Mutating a nanobody against a DUF4279 domain-containing protein

The target, a DUF4279 domain-containing protein from the Terrabacteria group: MENNIEISFYMETSQVVDMNYIADALDINNAVFCSKGELCTSKNKKIKYISEVSYYSFGIKRKVNTSNKIDNFFHIIKTKRKLLKNIFNKFSFTKEIIIYTWENDEEDTRLNLNTEQIKLISDIDINLSIIHYN

The starting binder, a nanobody of 118 residues: QVQLQESGGGLVQAGGSLRLSCAGSGRTSIIFRWAWFRQAPGKEREFVSSIILRDDKIVYRDSVKGRFTIARDNAANAVYLQMNSLKPEDTAVYYCAATLTGSADYYWGQGTQVTVSS

Modelled complex:
């Protein structure tokens, strides 16, 4: 079980980009996005603010209880590979895949990336960050 | 998760200075970005300044460049906003904000009032 991990994709740019258009094209469930200069709403408290960046994020949360989180996440990235590369060529996004892990007294946390997944990260030129919480 | 508390607001005459402070508590080790926003009556909450902790990249709203300075203190889990040459249009409630790594979703403080009289 990969209960102790969360994995997400995040990109942002200081450019004004129509992120509704980007999100419609990517067609990924539960994505969070906003265009620079537009009114956004914070998730927890429904706080409205004008965004200073254009951003897009999606991921598989910690609470999702499955043994295939990493594989499922990278399958989504793989199916969107060509579109992501086109977006990255058009706009100057900083882009990152973030893997969060948590300590669990009862079991070791295992993080495995296969060679196809590593090659995919390199091919689409995305940074990888791993953040471990004690 | 993360709790933020601002201090340092107040009433000041045009041309004066104030320094805002924001202390973070909770899971502060994963803060990616500190930011200041402000909200004037009848307006939306708008960006003032931010600092990204990994590379110290700083951004300012154009109208405050040269007058405001953001700084961080990682040991204190804090961010500051030095506001110089204040103008009446800077009057607003100022909010400390932070995002965590991999998220654009802000955590917000309660706000501190800054009033600049002409």
């Amino acid at each position: 079980m990969e209960n102790n991990i969360e994995i997400s994709f995040y990109m942002e740019t200081s450019q004004v980009v129509d992120m509704n258009y980007i999100a419609d094209a990517l067609d990924i469930n539960n994505a969070v996005f906003c265009s620079k200069g537009e009114l956004c709403t914070s998730k927890n408290k429904k706080i409205k603010y004008i965004s200073e960046v254009s951003y897009y994020s999606f991921g598989i949360k910690r609470k999702v209880n499955t043994s295939n989180k990493i594989d499922n996440f990278f399958h989504i990235i793989k199916t969107k590979r060509k579109l992501l590369k086109n977006i990255f060529n058009k706009f100057s996004f900083t882009k990152e895949i973030i893997i969060y892990t948590w300590e669990n007294d009862e079991e070791d946390t295992r993080l495995n990336l296969n060679t196809e997944q590593i090659k995919l990260i390199s091919d689409i030129d995305i940074n990888l960050s791993i953040i471990h919480y004690n | 998760q993360v709790q933020l508390q601002e201090s340092g607001g107040g009433l000041v005459q045009a041309g004066g200075s104030l320094r805002l402070s924001c202390a973070g508590s909770g899971r502060t080790s994963i803060i990616f970005r500190w930011a200041w926003f402000r909200q004037a009556p009848g307006k939306e909450r708008e960006f003032v300044s931010s600092i990204i902790l990994r590379d110290d990249k700083i951004v300012y709203r154009d109208s405050v460049k040269g007058r405001f300075t953001i700084a961080r203190d990682n040991a204190a889990n804090a961010v500051y906003l030095q506001m110089n040459s204040l103008k009446p249009e800077d009057t607003a409630v100022y909010y400390c904000a932070a995002t965590l790594t991999g998220s654009a979703d802000y955590y917000w403080g309660q706000g501190t009032q800054v009033t600049v009289s002409s």

Binding effects and structures described here were predicted by computer, not measured. Numbering runs sequentially along each chain, without an antibody scheme.

The site lay mostly on the target's strands, with help from nearby loops. The binder's framework residues F37, E44, R45 and W108 covered a patch formed by target L39, I47, Y49 and I50. Its CDR3 stretched from target I98, Y100 and I131 across Y10 and Y55 to the loop at S42 and K43. CDR1 met target Y133, and both CDR1 and CDR2 reached glutamates on the target.

The first candidate, R33I, weakened predicted affinity sharply. In CDR1 of the starting design, R33 formed salt bridges with target E12 and E52. Isoleucine is shorter and uncharged, so it presumably left both carboxylates without their partner. The variant could not be placed reliably on the target, leaving its contacts unknown.

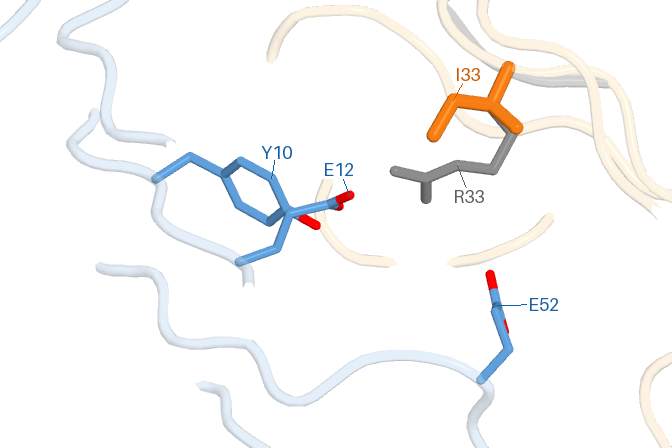
R33I near target Y10, E12 and E52, with the variant overlaid on the earlier pose, the old side chain gray, the new one orange and target residues blue. These views use one predicted model apiece and draw its polar contacts as dashes; the discussion ignores those that don't recur across predictions.

In the I30V+D105G variant, predicted recognition of the target was about equal to that of the starting design. In CDR1, valine kept isoleucine's contact with target Y133 and also met I131. In CDR3, D105 had rested against target S42 and K43, hydrogen bonding to the K43 backbone, whereas glycine only grazed Y49 and Y55. Binder A104 gained contact with target V32. Neither mutation was kept.

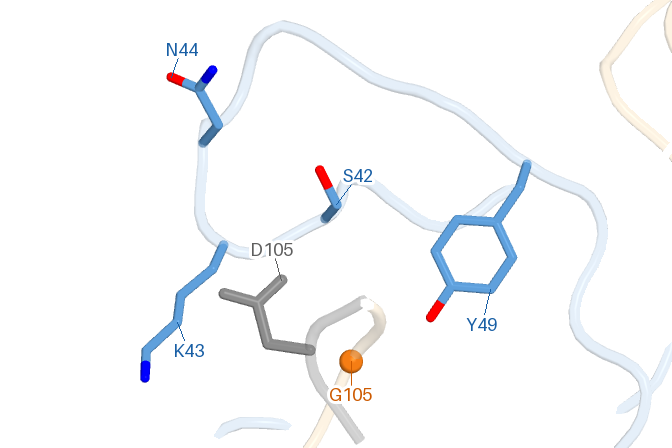
D105G with target S42, K43, N44 and Y49.

Modelled engagement of the target intensified with T99Q. The CDR3 threonine had no lasting contact, but the longer glutamine hydrogen bonded to target Y10, suggesting that reach mattered. Binder D105 and Y106 also gained hydrogen bonds to target S42, and binder F32 met target E12. This became the best design so far.

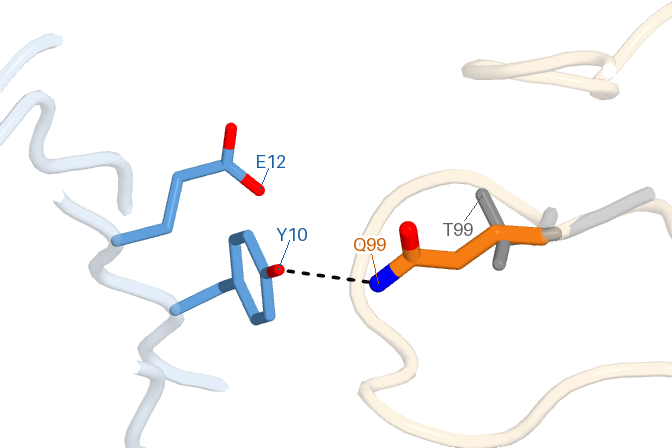
T99Q with target Y10 and E12.

Adding I52R lowered predicted affinity. The CDR2 isoleucine had only brushed target E12, and arginine made a salt bridge to it. However, binder Q99 lost its bond to target Y10, and binder F32 shifted from E12 to Y10. Since binder R33 already paired with E12, a second arginine may have disturbed more than it added. It was dropped.

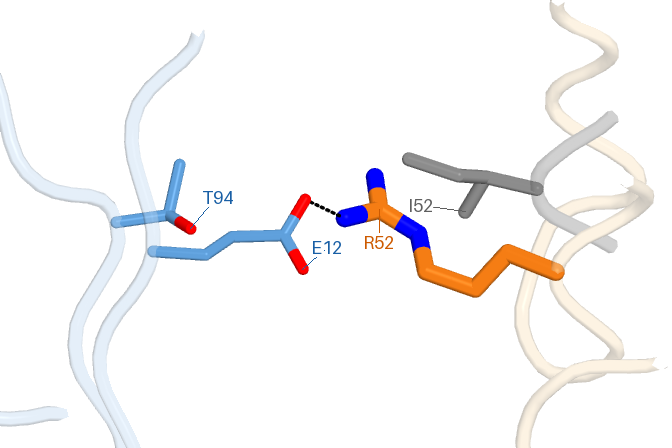
I52R with target E12 and T94.

With D55G, computed recognition matched that of the best design so far. Neither residue at this CDR2 position held a contact with the target. Binder I30 and F32 lost touch with target I131 and E12 respectively, at no apparent cost. D55 stayed.

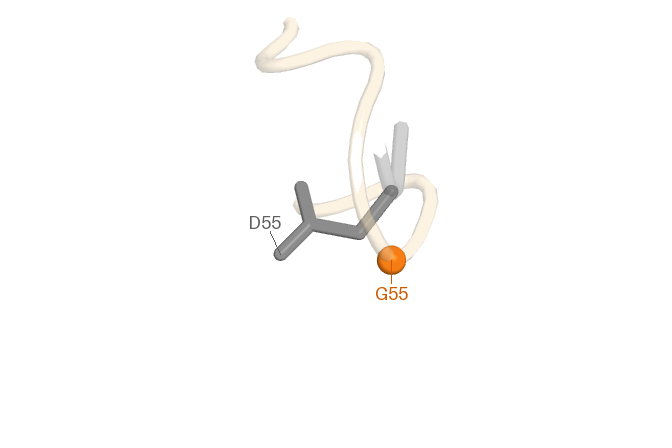
D55G, with no target residue near enough to be drawn.

Predicted engagement grew stronger with T101P+D105G. In CDR3, proline preserved threonine's contacts with target I98 and I131 and its backbone hydrogen bond to Y100, while also lying against that tyrosine. Its nonpolar ring plausibly suited this hydrophobic patch and stiffened the loop. Glycine gave up the aspartate's hydrogen bonds to target S42, K43 and N44. This candidate alone could not apportion the credit, and both mutations joined T99Q in the best design so far.

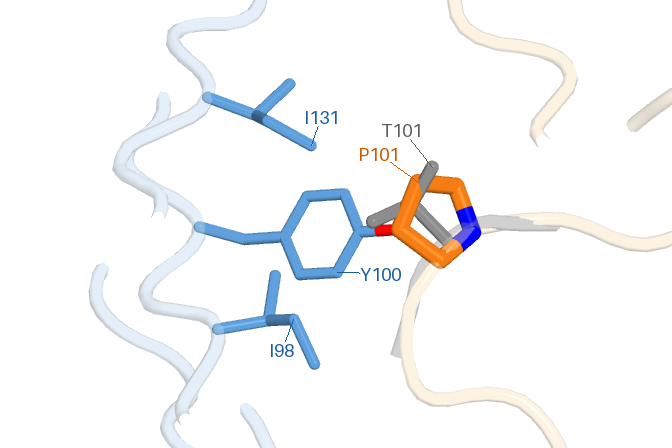
T101P with target I98, Y100 and I131.

The reversion Q99T weakened predicted affinity. The hydrogen bond to target Y10 disappeared, and threonine made nothing in its place. Glutamine had now been favored in two backgrounds, supporting the idea that this bond was useful, and it was retained.

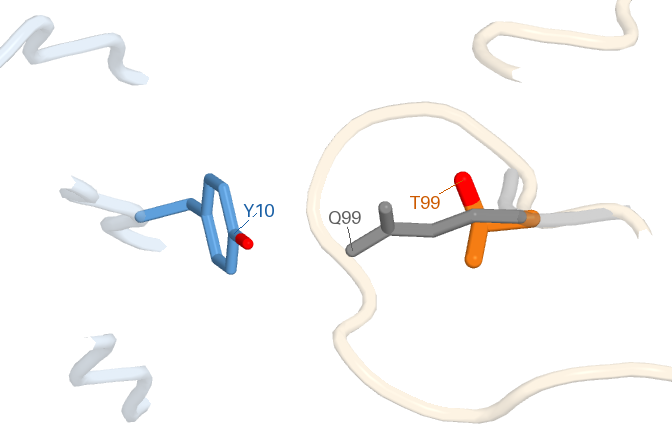
Q99T with target Y10.

In the I30S variant, modelled recognition was essentially unchanged. Isoleucine had lain against target Y100, I131 and Y133. Serine lost the first, kept the other two and hydrogen bonded to Y133. The position apparently did not require a hydrophobic side chain, but I30 remained.

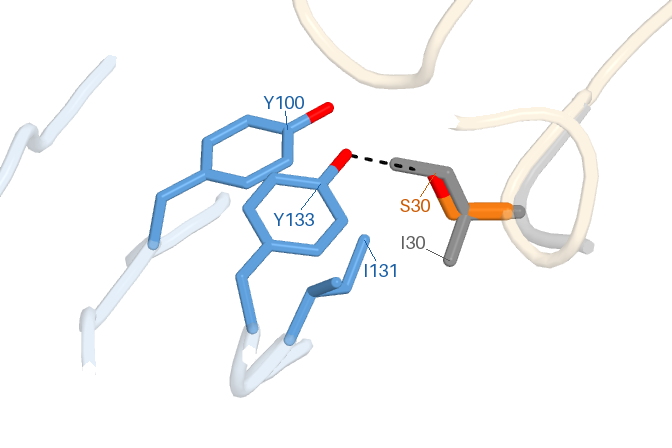
I30S with target Y100, I131 and Y133.

Computed engagement waned steeply with G102N+G105D. In CDR3, the backbone of G102 had hydrogen bonded to target S57. Asparagine instead bonded to target E6 and leaned on Y100, while binder P101 lost its backbone bond to Y100. The aspartate restored hydrogen bonds to target S42, K43 and N44. A side chain at 102 may have pushed the loop out of place, though the pair left that unresolved. Both were discarded.

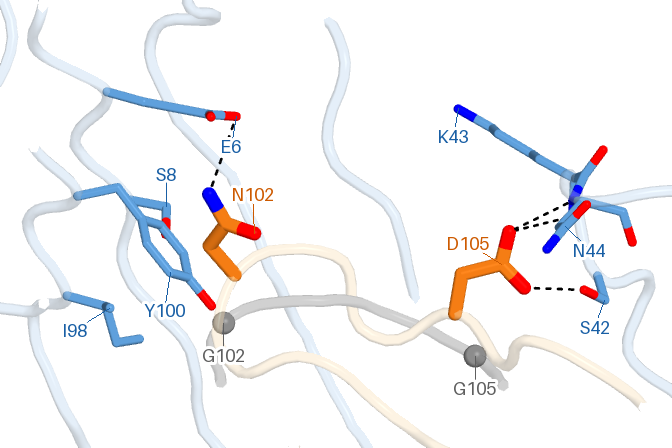
G102N+G105D with target E6, S8, S42, K43, N44, I98 and Y100.

P101L+A104R cut predicted affinity heavily. Leucine kept the backbone bond to target Y100 and the contact with I131, but lost proline's packing against I98 and Y100. Also in CDR3, the small A104 had fitted against target V32 and Y55. Arginine left Y55 and extended past S57 and F58, near the like charge of target K61. Binder G102 lost its bond to S57 as well. Poorer packing, repulsion or both could have been responsible, and neither mutation was kept.

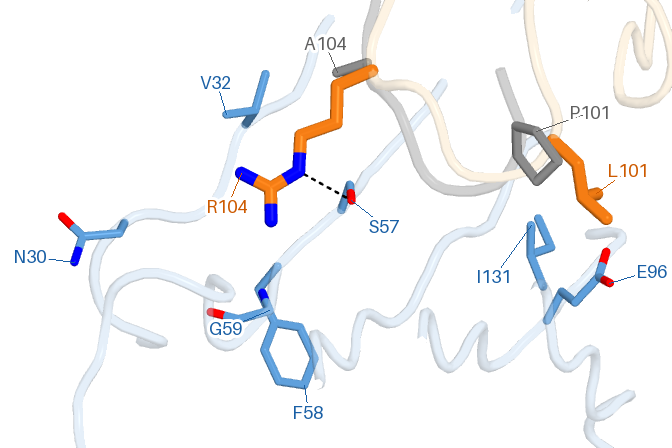
P101L+A104R with target N30, V32, S57, F58, G59, E96 and I131.

In the G102D variant, predicted recognition was far poorer than in the best design so far. The backbone bond to target S57 gave way to contact with Y100, and the new carboxylate sat near the negatively charged target E6. Binder P101 lost its bond to Y100 and its contact with I131. Repulsion may have contributed, but neutral asparagine had also disturbed P101, pointing to a shortage of room. Glycine stayed.

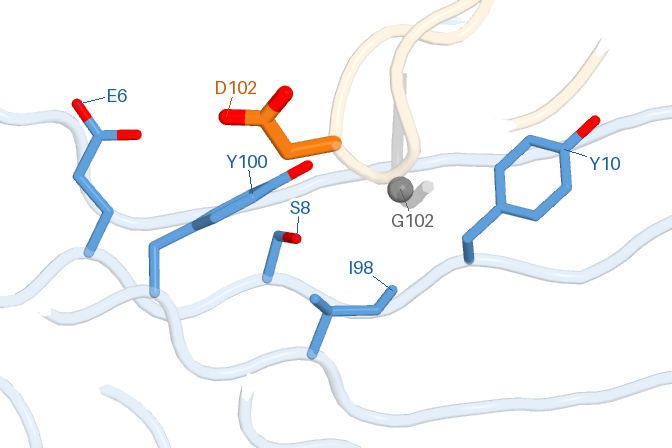
G102D with target E6, S8, Y10, I98 and Y100.

Modelled engagement fell greatly with G102I. Isoleucine kept the bond to target S57 and touched E6, S8, G59, I60 and K61. Elsewhere, binder Q99 lost its bond to target Y10, and binder R27 left target Y133 and approached the like-charged target R62. Polar, acidic and hydrophobic replacements had all fared badly, suggesting that the loop needed glycine's small size or backbone freedom to sit properly. The mutation was dropped.

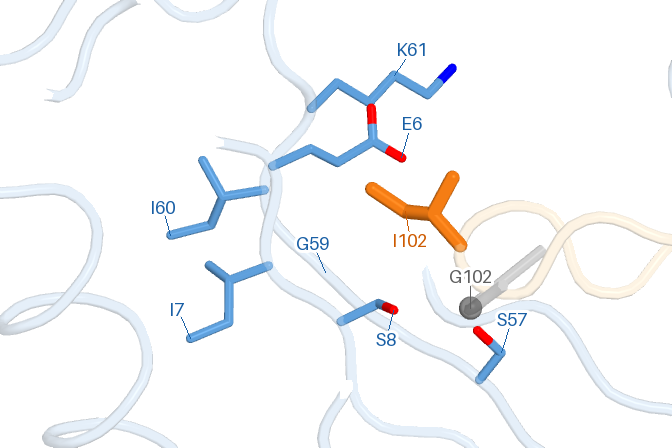
G102I with target E6, I7, S8, S57, G59, I60 and K61, the old binder overlaid on the new pose.

I30F+R54S left predicted affinity about where it was. Phenylalanine contacted target I131 and Y133, as isoleucine had, but not Y100. In CDR2, serine gave up the salt bridge from R54 to target E96 and made no replacement. Unless the mutations offset each other, that bridge contributed little. Neither was carried forward.

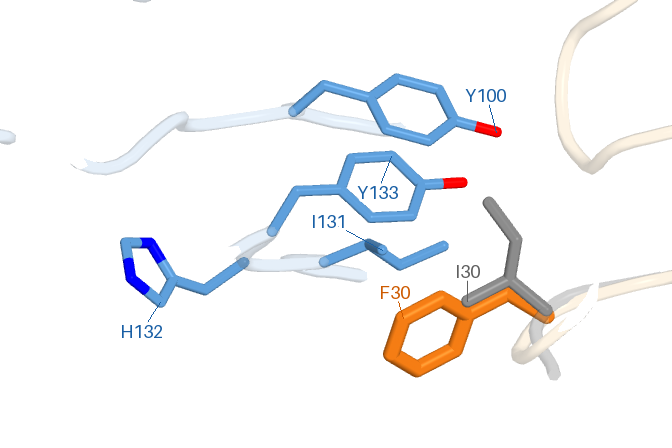
I30F with target Y100, I131, H132 and Y133.

With F32L+L100A, computed recognition was much poorer. F32 in CDR1 had only skimmed target E12, and leucine made no lasting contact. L100 in CDR3 had brushed target Y100 and Y133, and alanine brushed only Y100. Binder I30 also lost target Y100 and I131. These small changes hardly explained so large a drop, although the bulkier originals may have supported the binder's own loops. Both originals stayed.

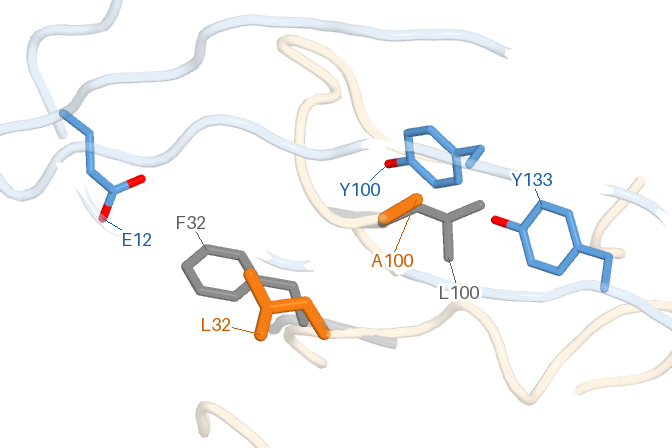
F32L+L100A with target E12, Y100 and Y133.

Predicted engagement persisted unchanged with G105D alone. Where glycine had grazed the target, aspartate hydrogen bonded to S42 and the backbone of K43 and N44, perhaps recovering only what it paid to shed water. Glycine was retained. This result implied that T101P had driven the gain of T101P+D105G, and G102N the loss of G102N+G105D.

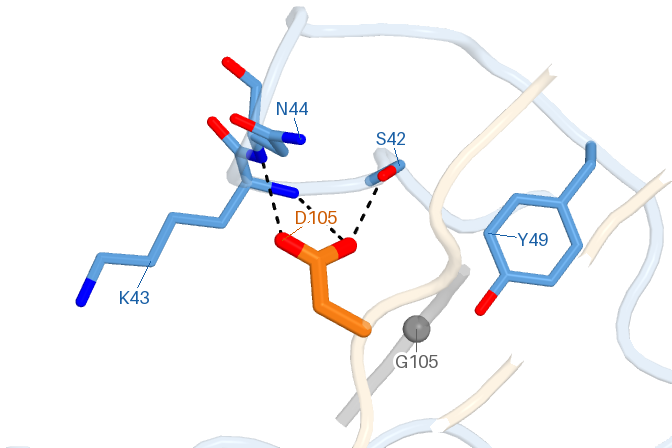
G105D with target S42, K43, N44 and Y49.

R27Y made no clear difference to predicted affinity. Arginine and tyrosine both rested against target Y133, suggesting that this CDR1 contact did not depend on charge. R27 stayed.

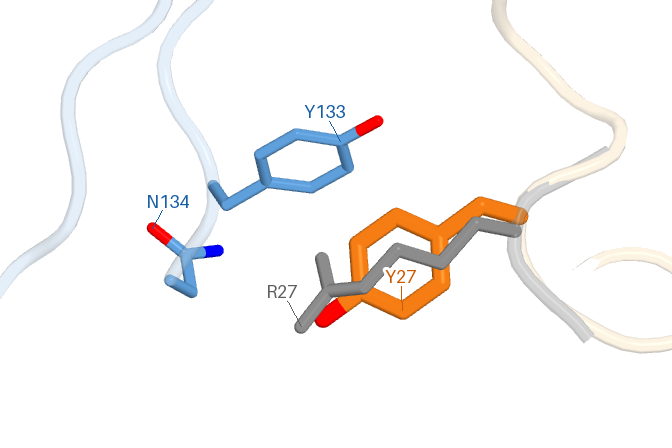
R27Y with target Y133 and N134.

In the T28S variant, modelled recognition improved over the best design so far. Threonine had no lasting contact, and serine only grazed target Y133. Nearby, binder I30 gained a backbone hydrogen bond to Y133, while losing its packing against Y100 and Y133, and binder R27 also left Y133. Removing a methyl group may have let CDR1 settle differently, but the contacts did not clearly explain the gain. The mutation was kept.

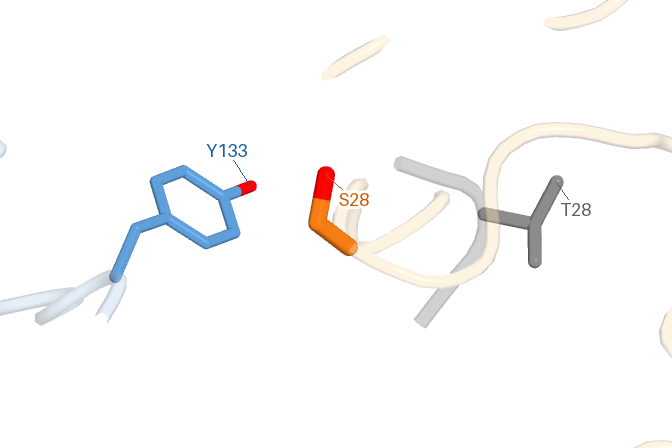
T28S with target Y133, the old binder overlaid on the new pose.

The best design overall carried T28S+T99Q+T101P+D105G, and was predicted to bind far better than the start, with a confidently modelled interface: QVQLQESGGGLVQAGGSLRLSCAGSGRSSIIFRWAWFRQAPGKEREFVSSIILRDDKIVYRDSVKGRFTIARDNAANAVYLQMNSLKPEDTAVYYCAAQLPGSAGYYWGQGTQVTVSS

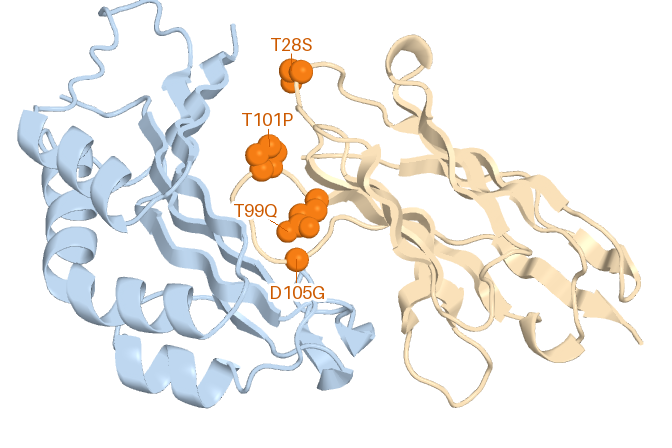
The final complex, with the target pale blue, the binder pale orange and side chains that differ from the start as orange spheres.

For this target, the predictions favor a binder with arginine at 33 to pair with target E12 and E52, glutamine at 99 to reach target Y10, and proline at 101 against target I98, Y100 and I131. They favor glycine at 102, whose backbone bonded to target S8 and S57 in the final design, and serine over threonine at 28. A small residue at binder 104 and bulky ones at 32 and 100 also look preferable, though these were changed only in pairs. The framework contacts around target Y49 and I50 persisted but were never tested by mutation.

Binder positions 27, 30, 55 and 105, and probably 54, appeared tolerant of the residues tried. The predictions argue against removing the charge at binder 33, adding an arginine at 52 or placing a side chain at 102, where new local contacts came at the expense of existing ones.